# Editing a nanobody against a plasmid stabilization protein

The surface covered by this nanobody lay mostly near the N-terminus of its target, a plasmid stabilization protein from the Microgenomates group. It took in the edge of the first β-strand, the helices that follow and part of a strand near the C-terminus, mixing hydrophobic side chains with several lysines.

Target sequence: MHKILIGKKAVKFLSKLDPKSYRIVSDAINKLAYLQTLKNLDIKALKGKFENMVRLRVGSRRILFTVDELKKEIKIWIIEDRGDVY

Starting nanobody (VHH), 126 residues: QVQLQESGGGLVQAGGSLTLSCAVSGLADEIVTTGWFRQAPGKEREFVAAITVFDVIKYYTDSVKGRFTISRDNAKNTVFLQMNSLKPEDTAVYYCAANVWSHVNTPHDYRRWDYWGQGTQVTVSS

Predicted starting complex, target first:
């Protein structure tokens, strides 16, 4: 089980979600703790200057995070509407 | 530097209430989560409750759910712990703690918290 860390920008985004959207996004975040069950999640590694950044799509939104396998940590840096930023 | 200062501790009768405050100062803009731990004599620090900035995520240990409420003053970097229906087993030194990340699934591990206050004594008499 990976430790899930959420940064300030991502927490701010979560604070603006309606209750239904919050539940959907938070459920997806909790699934990241169990990486071996990720086959039902829309995950893609990003390239270029976002080295080691991974994208998870959740409906109309995406979650940008990094994985540290040595520490078993997932840091969620950004949650945003799709099409705005990587 | 981040500095945490607790207040509001004291002696209270079982069934009574207390409100603890934690003022966060210094480089407080870096803080994402503020919370409370407690330590009874001879025991390890135990997680009590935590709240993130923007009041998005609140955590409670099971033994305080329904009795304790954590809140923030949005205009100030101050976090409150309202403790109702106090029991003798709530007697402890209560510590304010803060993190630069929200530790969604491991808030209970006191070794992973970045900053600590000096503690305030809460004593609940039977």
């Amino acid at each position: 089980m990976h430790k899930i860390l959420i940064g300030k920008k991502a927490v701010k985004f979560l604070s603006k979600l309606d209750p239904k959207s919050y539940r959907i996004v938070s459920d997806a975040i909790n699934k990241l703790a169990y990486l071996q069950t990720l086959k039902n999640l829309d995950i893609k590694a990003l390239k270029g200057k976002f080295e080691n950044m991974v994208r998870l799509r959740v409906g109309s939104r995406r979650i940008l995070f990094t994985v540290d396998e040595l520490k078993k940590e997932i840091k969620i840096w950004i949650i945003e509407d799709r099409g705005d930023v990587y | 530097q981040v500095q945490l200062q607790e207040s509001g501790g004291g002696l209270v009768q079982a069934g009574g209430s207390l409100t603890l405050s934690c003022a966060v100062s210094g480089l407080a803009d870096e803080i994402v989560t503020t919370g409370w731990f407690r330590q009874a004599p001879g025991k390890e620090r135990e997680f009590v409750a935590a709240i993130t900035v923007f009041d998005v995520i609140k955590y409670y240990t099971d033994s305080v759910k329904g009795r304790f409420t954590i809140s923030r003053d949005n205009a100030k970097n101050t976090v409150f712990l309202q403790m109702n229906s106090l029991k003798p087993e709530d007697t402890a030194v209560y510590y304010c703690a803060a993190n630069v990340w929200s530790h969604v699934n491991t808030p209970h591990d006191y070794r992973r918290w970045d900053y600590w206050g000096q503690g305030t004594q809460v004593t609940v008499s039977s």

Residues are numbered sequentially along each chain, not by an antibody scheme. In the starting model, the binder's CDR3 ran alongside target residues H2 to G7, CDR2 rested on the helical patch around target V11, and CDR1 met target K8. Every structure and effect reported here was computed by prediction, and none was measured. A script chose the replacements, making each variant from the best design so far, which I call the template.

1. The first variant was W101I/H103I/N105L, all in CDR3. Binder W101 had lain against target L5, I6, G7, K75 and W77, and H103 against L5, while N105 had hydrogen-bonded to the backbone of target H2 and I4. The predicted verdict was strongly destabilizing for binding. The model could no longer place the binder reliably, so there were no new contacts to read. Isoleucine cannot cover as much surface as tryptophan, and leucine has no side-chain hydrogen bonds to offer. Either loss could have mattered, as could the change at 103.

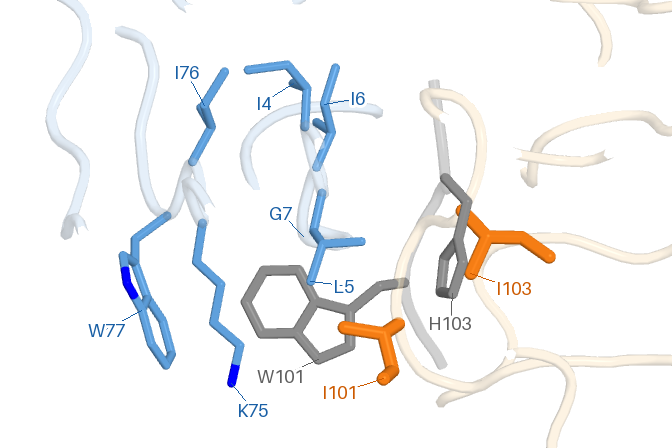
W101I and H103I laid onto the template's pose near target L5, I6, G7, K75 and W77, with old side chains in gray, new ones in orange and target residues in blue. The close-ups each come from a single predicted structure, whose polar contacts are dashed; the text counts only contacts that most of the models share.

2. Next came I57L/N105L/R112P. Binder I57 had only grazed target Y22, N105 had bonded to the target backbone, and R112 had formed a salt bridge with target E73 while lying against K3. For this variant, predicted affinity declined sharply, and no dependable pose emerged. Sharing N105L with the first variant made the lost amide a suspect, although proline at 112 could also have distorted CDR3.

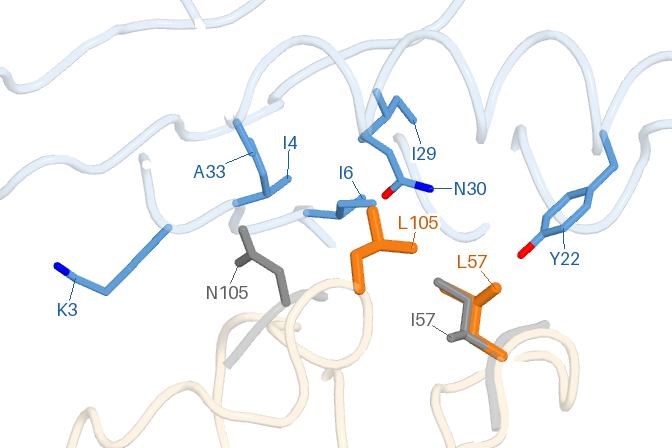
N105L and I57L laid onto the template's pose, with target K3, I4, I6, Y22, I29, N30 and A33.

3. T52I was a lone replacement in CDR2, where the threonine had made only glancing contact with target V11. On the prediction, I'd call it a loser by a wide margin. The binder's placement became uncertain, which so slight a contact does not explain. Perhaps the threonine's small size or its hydroxyl helped to shape the loop.

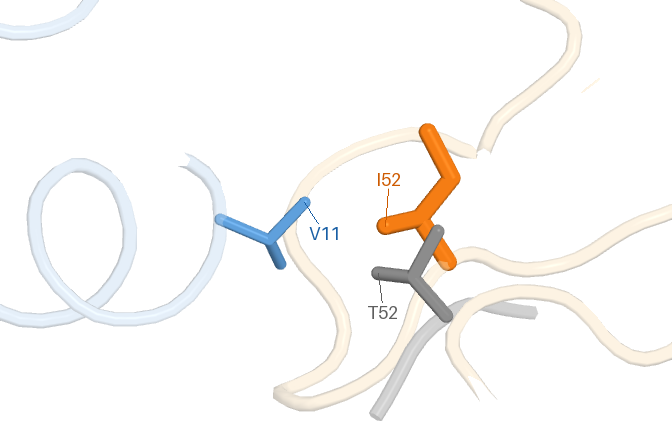
T52I beside target V11.

4. F54M/V104P/N105R changed both CDR2 and CDR3. Binder F54 had covered target K8, V11, K12 and S15. V104 had packed against target I4 and I6 and made a backbone hydrogen bond with I4, next to the bonds from N105. Carrying these replacements, the nanobody was predicted to be a much weaker binder than the template, and it had no trustworthy pose. Proline lacks a backbone NH and suits strand pairing poorly, so it is a plausible cause, but the other replacements cannot be cleared.

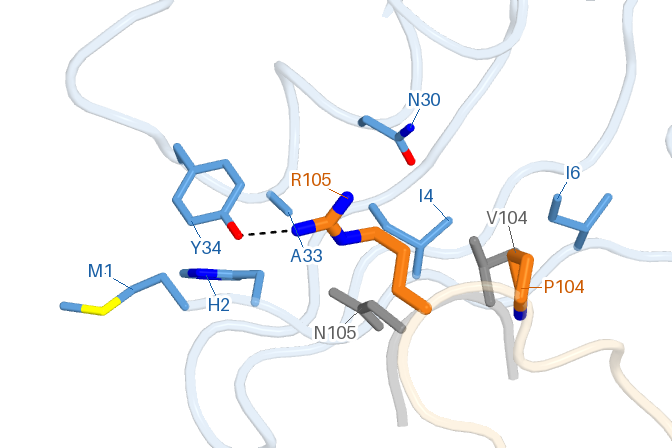
N105R and V104P among target M1, H2, I4, I6, N30, A33 and Y34.

5. In S102E/N105S/R112E, the replaced residues were binder S102, whose backbone paired with that of target I6, N105 at the end of the same strand, and R112 between target K3 and E73. The computed verdict was neutral for binding. E102 kept the backbone bond and added packing against I6, S105 made no lasting contact, and E112 formed a salt bridge with K3. With both a lysine and a glutamate within reach, position 112 could find a partner for either charge. The new contacts may have offset the loss at 105.

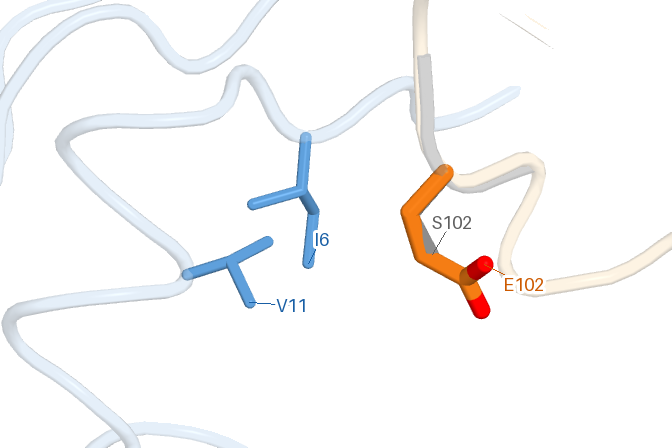
S102E next to target I6 and V11.

6. F54D/V56I/I57F reworked CDR2. Binder F54 had spanned the target helix from K8 to S15, V56 had touched target V11, L14, S15 and Y22, and I57 had brushed Y22. Modelled affinity declined. D54 gained a salt bridge with K12 and still touched S15, but left K8 and V11. I56 kept only V11 and S15, while F57 reached L14. An exposed salt bridge often repays little of the cost of giving up hydrophobic packing, which may be what happened here, though no replacement was tested separately.

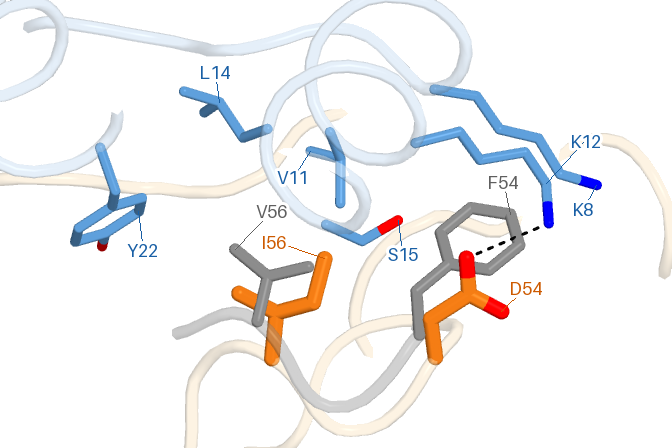
V56I and F54D against target K8, V11, K12, L14, S15 and Y22.

7. D29E lengthened an acidic side chain in CDR1, at a residue that hydrogen-bonded to target K8 through its backbone. I'd call it neutral for predicted binding. E29 made the same bond. Since the contact used the binder's main chain and the charge was unchanged, the extra methylene probably had little to affect.

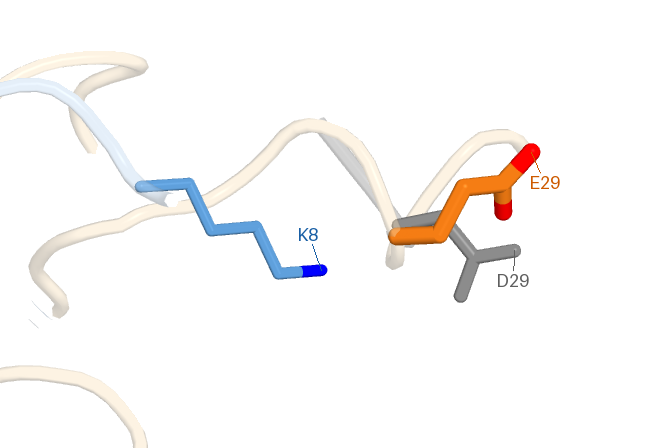
D29E near target K8.

8. The next variant was V53I/W101L/H103Y. Binder V53 had lightly touched target K8 and V11, W101 had bridged the target's first strand and the K75 and W77 side chains, and H103 had rested on target L5. With these changes, the nanobody was expected to bind far more weakly than the template. The model settled on no convincing pose. As in variant 1, W101 and H103 had been replaced together. Losing the broad indole ring seems the likelier cause, but the two positions were not separated.

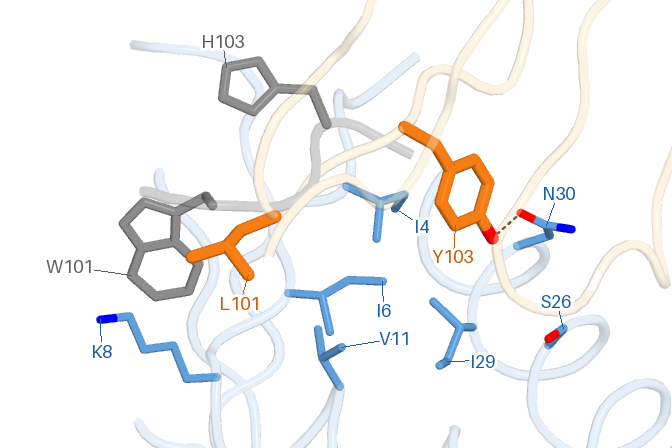
W101L and H103Y with target I4, I6, K8, V11, S26, I29 and N30.

9. R112Y replaced the binder arginine that paired with target E73 and lay against the like-charged target K3. The prediction came back neutral for binding. Y112 still packed against K3 but made no salt bridge. Either the bridge was worth little, or its loss was balanced by relief of the repulsion from K3.

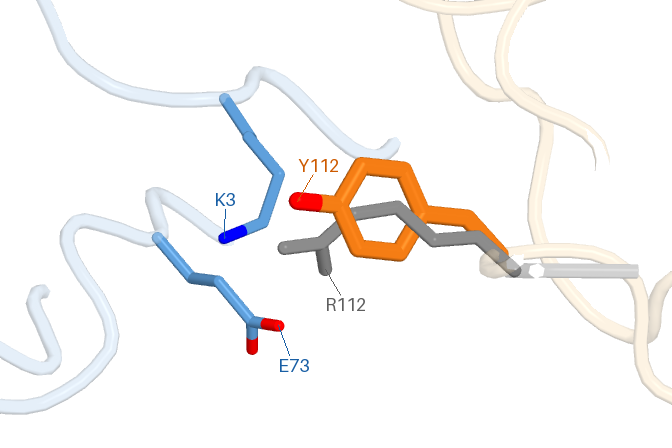
R112Y with target K3 and E73.

10. N105S was then made alone, at the asparagine that packed against target K3 and I4 and bonded to the backbone of H2 and I4. Predicted affinity fell steeply, and the pose became unreliable. Serine is probably too short to reproduce the bonds of the amide, which can both donate and accept. Yet variant 5 had carried the same replacement without a net loss. N105 thus appeared important in this template, although changes elsewhere could apparently make up for it.

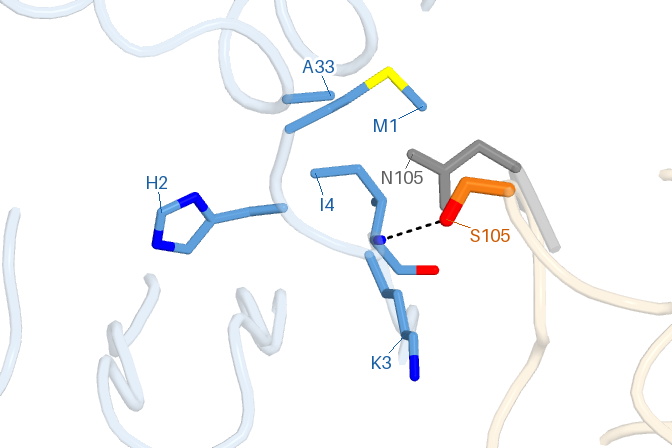
N105S with target M1, H2, K3, I4 and A33.

11. S102G removed the side chain from the binder residue whose backbone paired with target I6. Going by the model, I'd call it a winner, and it became the template. G102 kept the backbone bond and added nothing, so the contacts do not explain the gain. One possibility is that serine's hydroxyl was poorly suited to the hydrophobic surroundings of target I6 and V11.

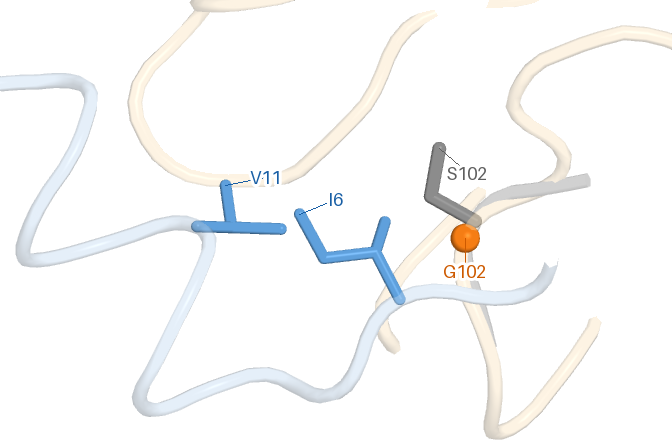
S102G beside target I6 and V11.

12. G102F put an aromatic ring at the same position, where glycine had offered only its backbone bond to target I6. Carrying it, the nanobody was predicted to be a stronger binder than the template, and it was carried forward. F102 kept the bond and packed against I6, although binder N105 lost its packing against target I4. Both glycine and phenylalanine outranking serine suggests that shedding the hydroxyl helped, and that covering I6 with a nonpolar group helped further.

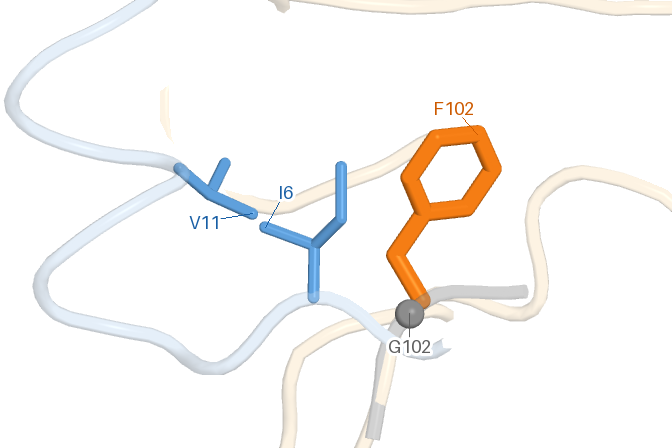
G102F beside target I6 and V11.

13. F54L/F102V/V104L exchanged hydrophobic residues for others. Binder F54 had covered target K8, V11, K12 and S15, F102 had packed against target I6, and V104 against I4 and I6. The modelled verdict was strongly destabilizing for binding. L54 lost K8, V102 packed against V11 instead of I6, and binder V56 lost target L14. L104 kept the valine's contacts, and the backbone bonds at 102 and 104 survived. These modest shifts hardly account for so large a drop, though leucine may have covered the helix less well than a flat ring.

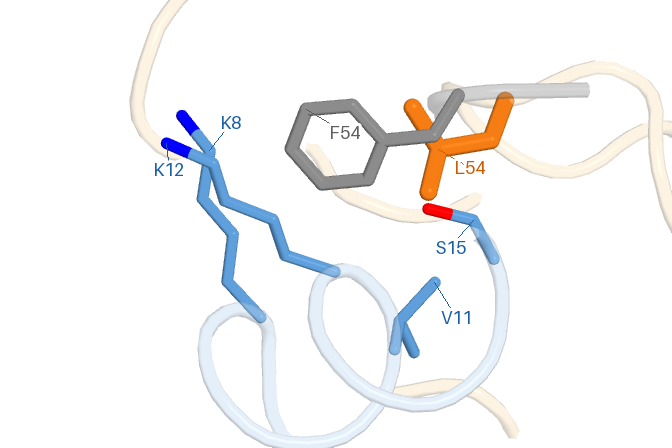
F54L against target K8, V11, K12 and S15.

14. V53I/F102V/V104L paired the same CDR3 replacements, over target I4 and I6, with a change at binder V53, which had just skimmed target K8 and V11. Predicted affinity improved, and this variant became the template. I53 packed against K8 and V11, V102 against I6, and L104 against I4 and I6, with the backbone pairing intact. Binder N105 gained packing against target K3, while F54 lost K8 and V56 lost L14. Because those last losses echoed variant 13, they were unlikely to explain its drop. The contrast suggests that keeping F54, adding I53 or both made the difference, but no single replacement can take the credit.

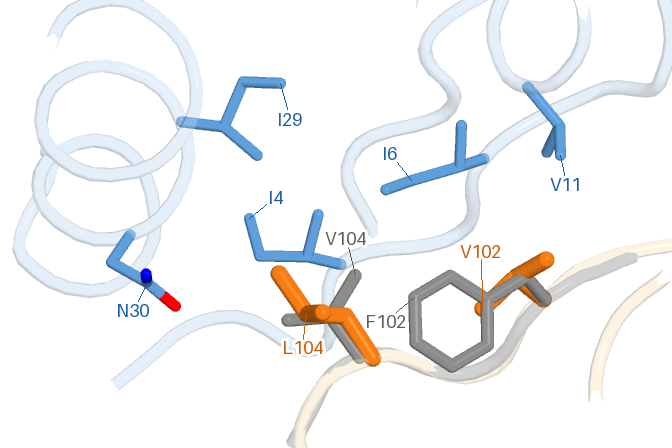
V104L and F102V with target I4, I6, V11, I29 and N30.

15. T106L changed a CDR3 threonine that rested against target K3. I'd call it a loser for predicted binding. L106 still packed against K3, so the contacts give no clear reason. A larger hydrophobic side chain may have found nothing more to bury beside a charged lysine, or the threonine may have supported the loop's shape.

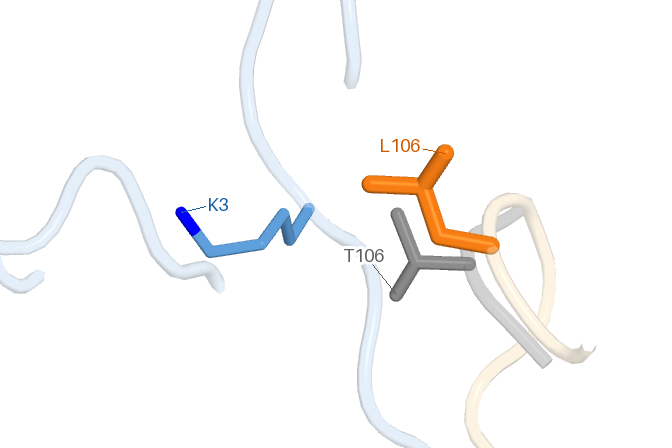
T106L beside target K3.

16. R112G removed the binder side chain that contacted target K3 and E73. Carrying it, the nanobody was expected to bind about as well as the template, which stayed in place. G112 made no persistent contact with the target. Together with the tyrosine result, this suggests that the arginine contributed little overall, despite its salt bridge.

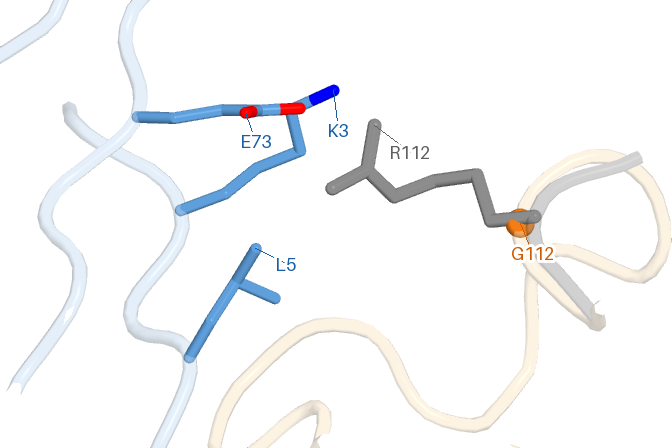
R112G with target K3, L5 and E73.

The best design was variant 14, which differed from the start by V53I/S102V/V104L, with position 102 having passed through glycine and phenylalanine. It was predicted to bind far better than the starting nanobody, and its interface was modelled with confidence.

Final sequence: QVQLQESGGGLVQAGGSLTLSCAVSGLADEIVTTGWFRQAPGKEREFVAAITIFDVIKYYTDSVKGRFTISRDNAKNTVFLQMNSLKPEDTAVYYCAANVWVHLNTPHDYRRWDYWGQGTQVTVSS

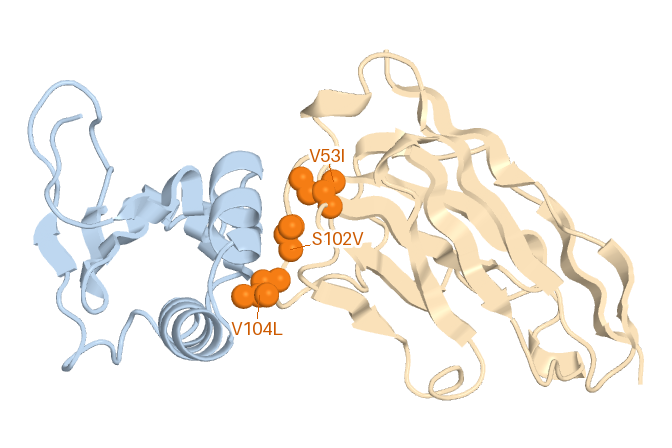
The whole final complex, with the target in pale blue, the binder in pale orange and the side chains that differ from the start as orange spheres.

Against this target, the predictions favor a CDR3 that pairs with the exposed strand, using the backbone of binder positions 102 and 104 to bond with target I6 and I4. Nonpolar side chains suit both positions: phenylalanine or valine at 102, depending on the other replacements, and valine or leucine at 104. Asparagine is favored at 105 for its bonds to the target backbone, and threonine over leucine at 106. W101 and H103 are best kept, with the caution that they were only ever changed together and alongside other residues.

On the helix, the predictions favor hydrophobic cover for target V11 and its neighbors, supplied here by binder I53, F54 and V56, with threonine retained at 52. Charge pairing appeared to matter less, since position 112 accepted tyrosine or glycine, and position 29 took either acidic residue. The changes to avoid are isoleucine at 52, loss of the amide at 105 on its own and, on the weaker evidence of combined replacements, proline in CDR3 or loss of the aromatic ring at 54 or 101.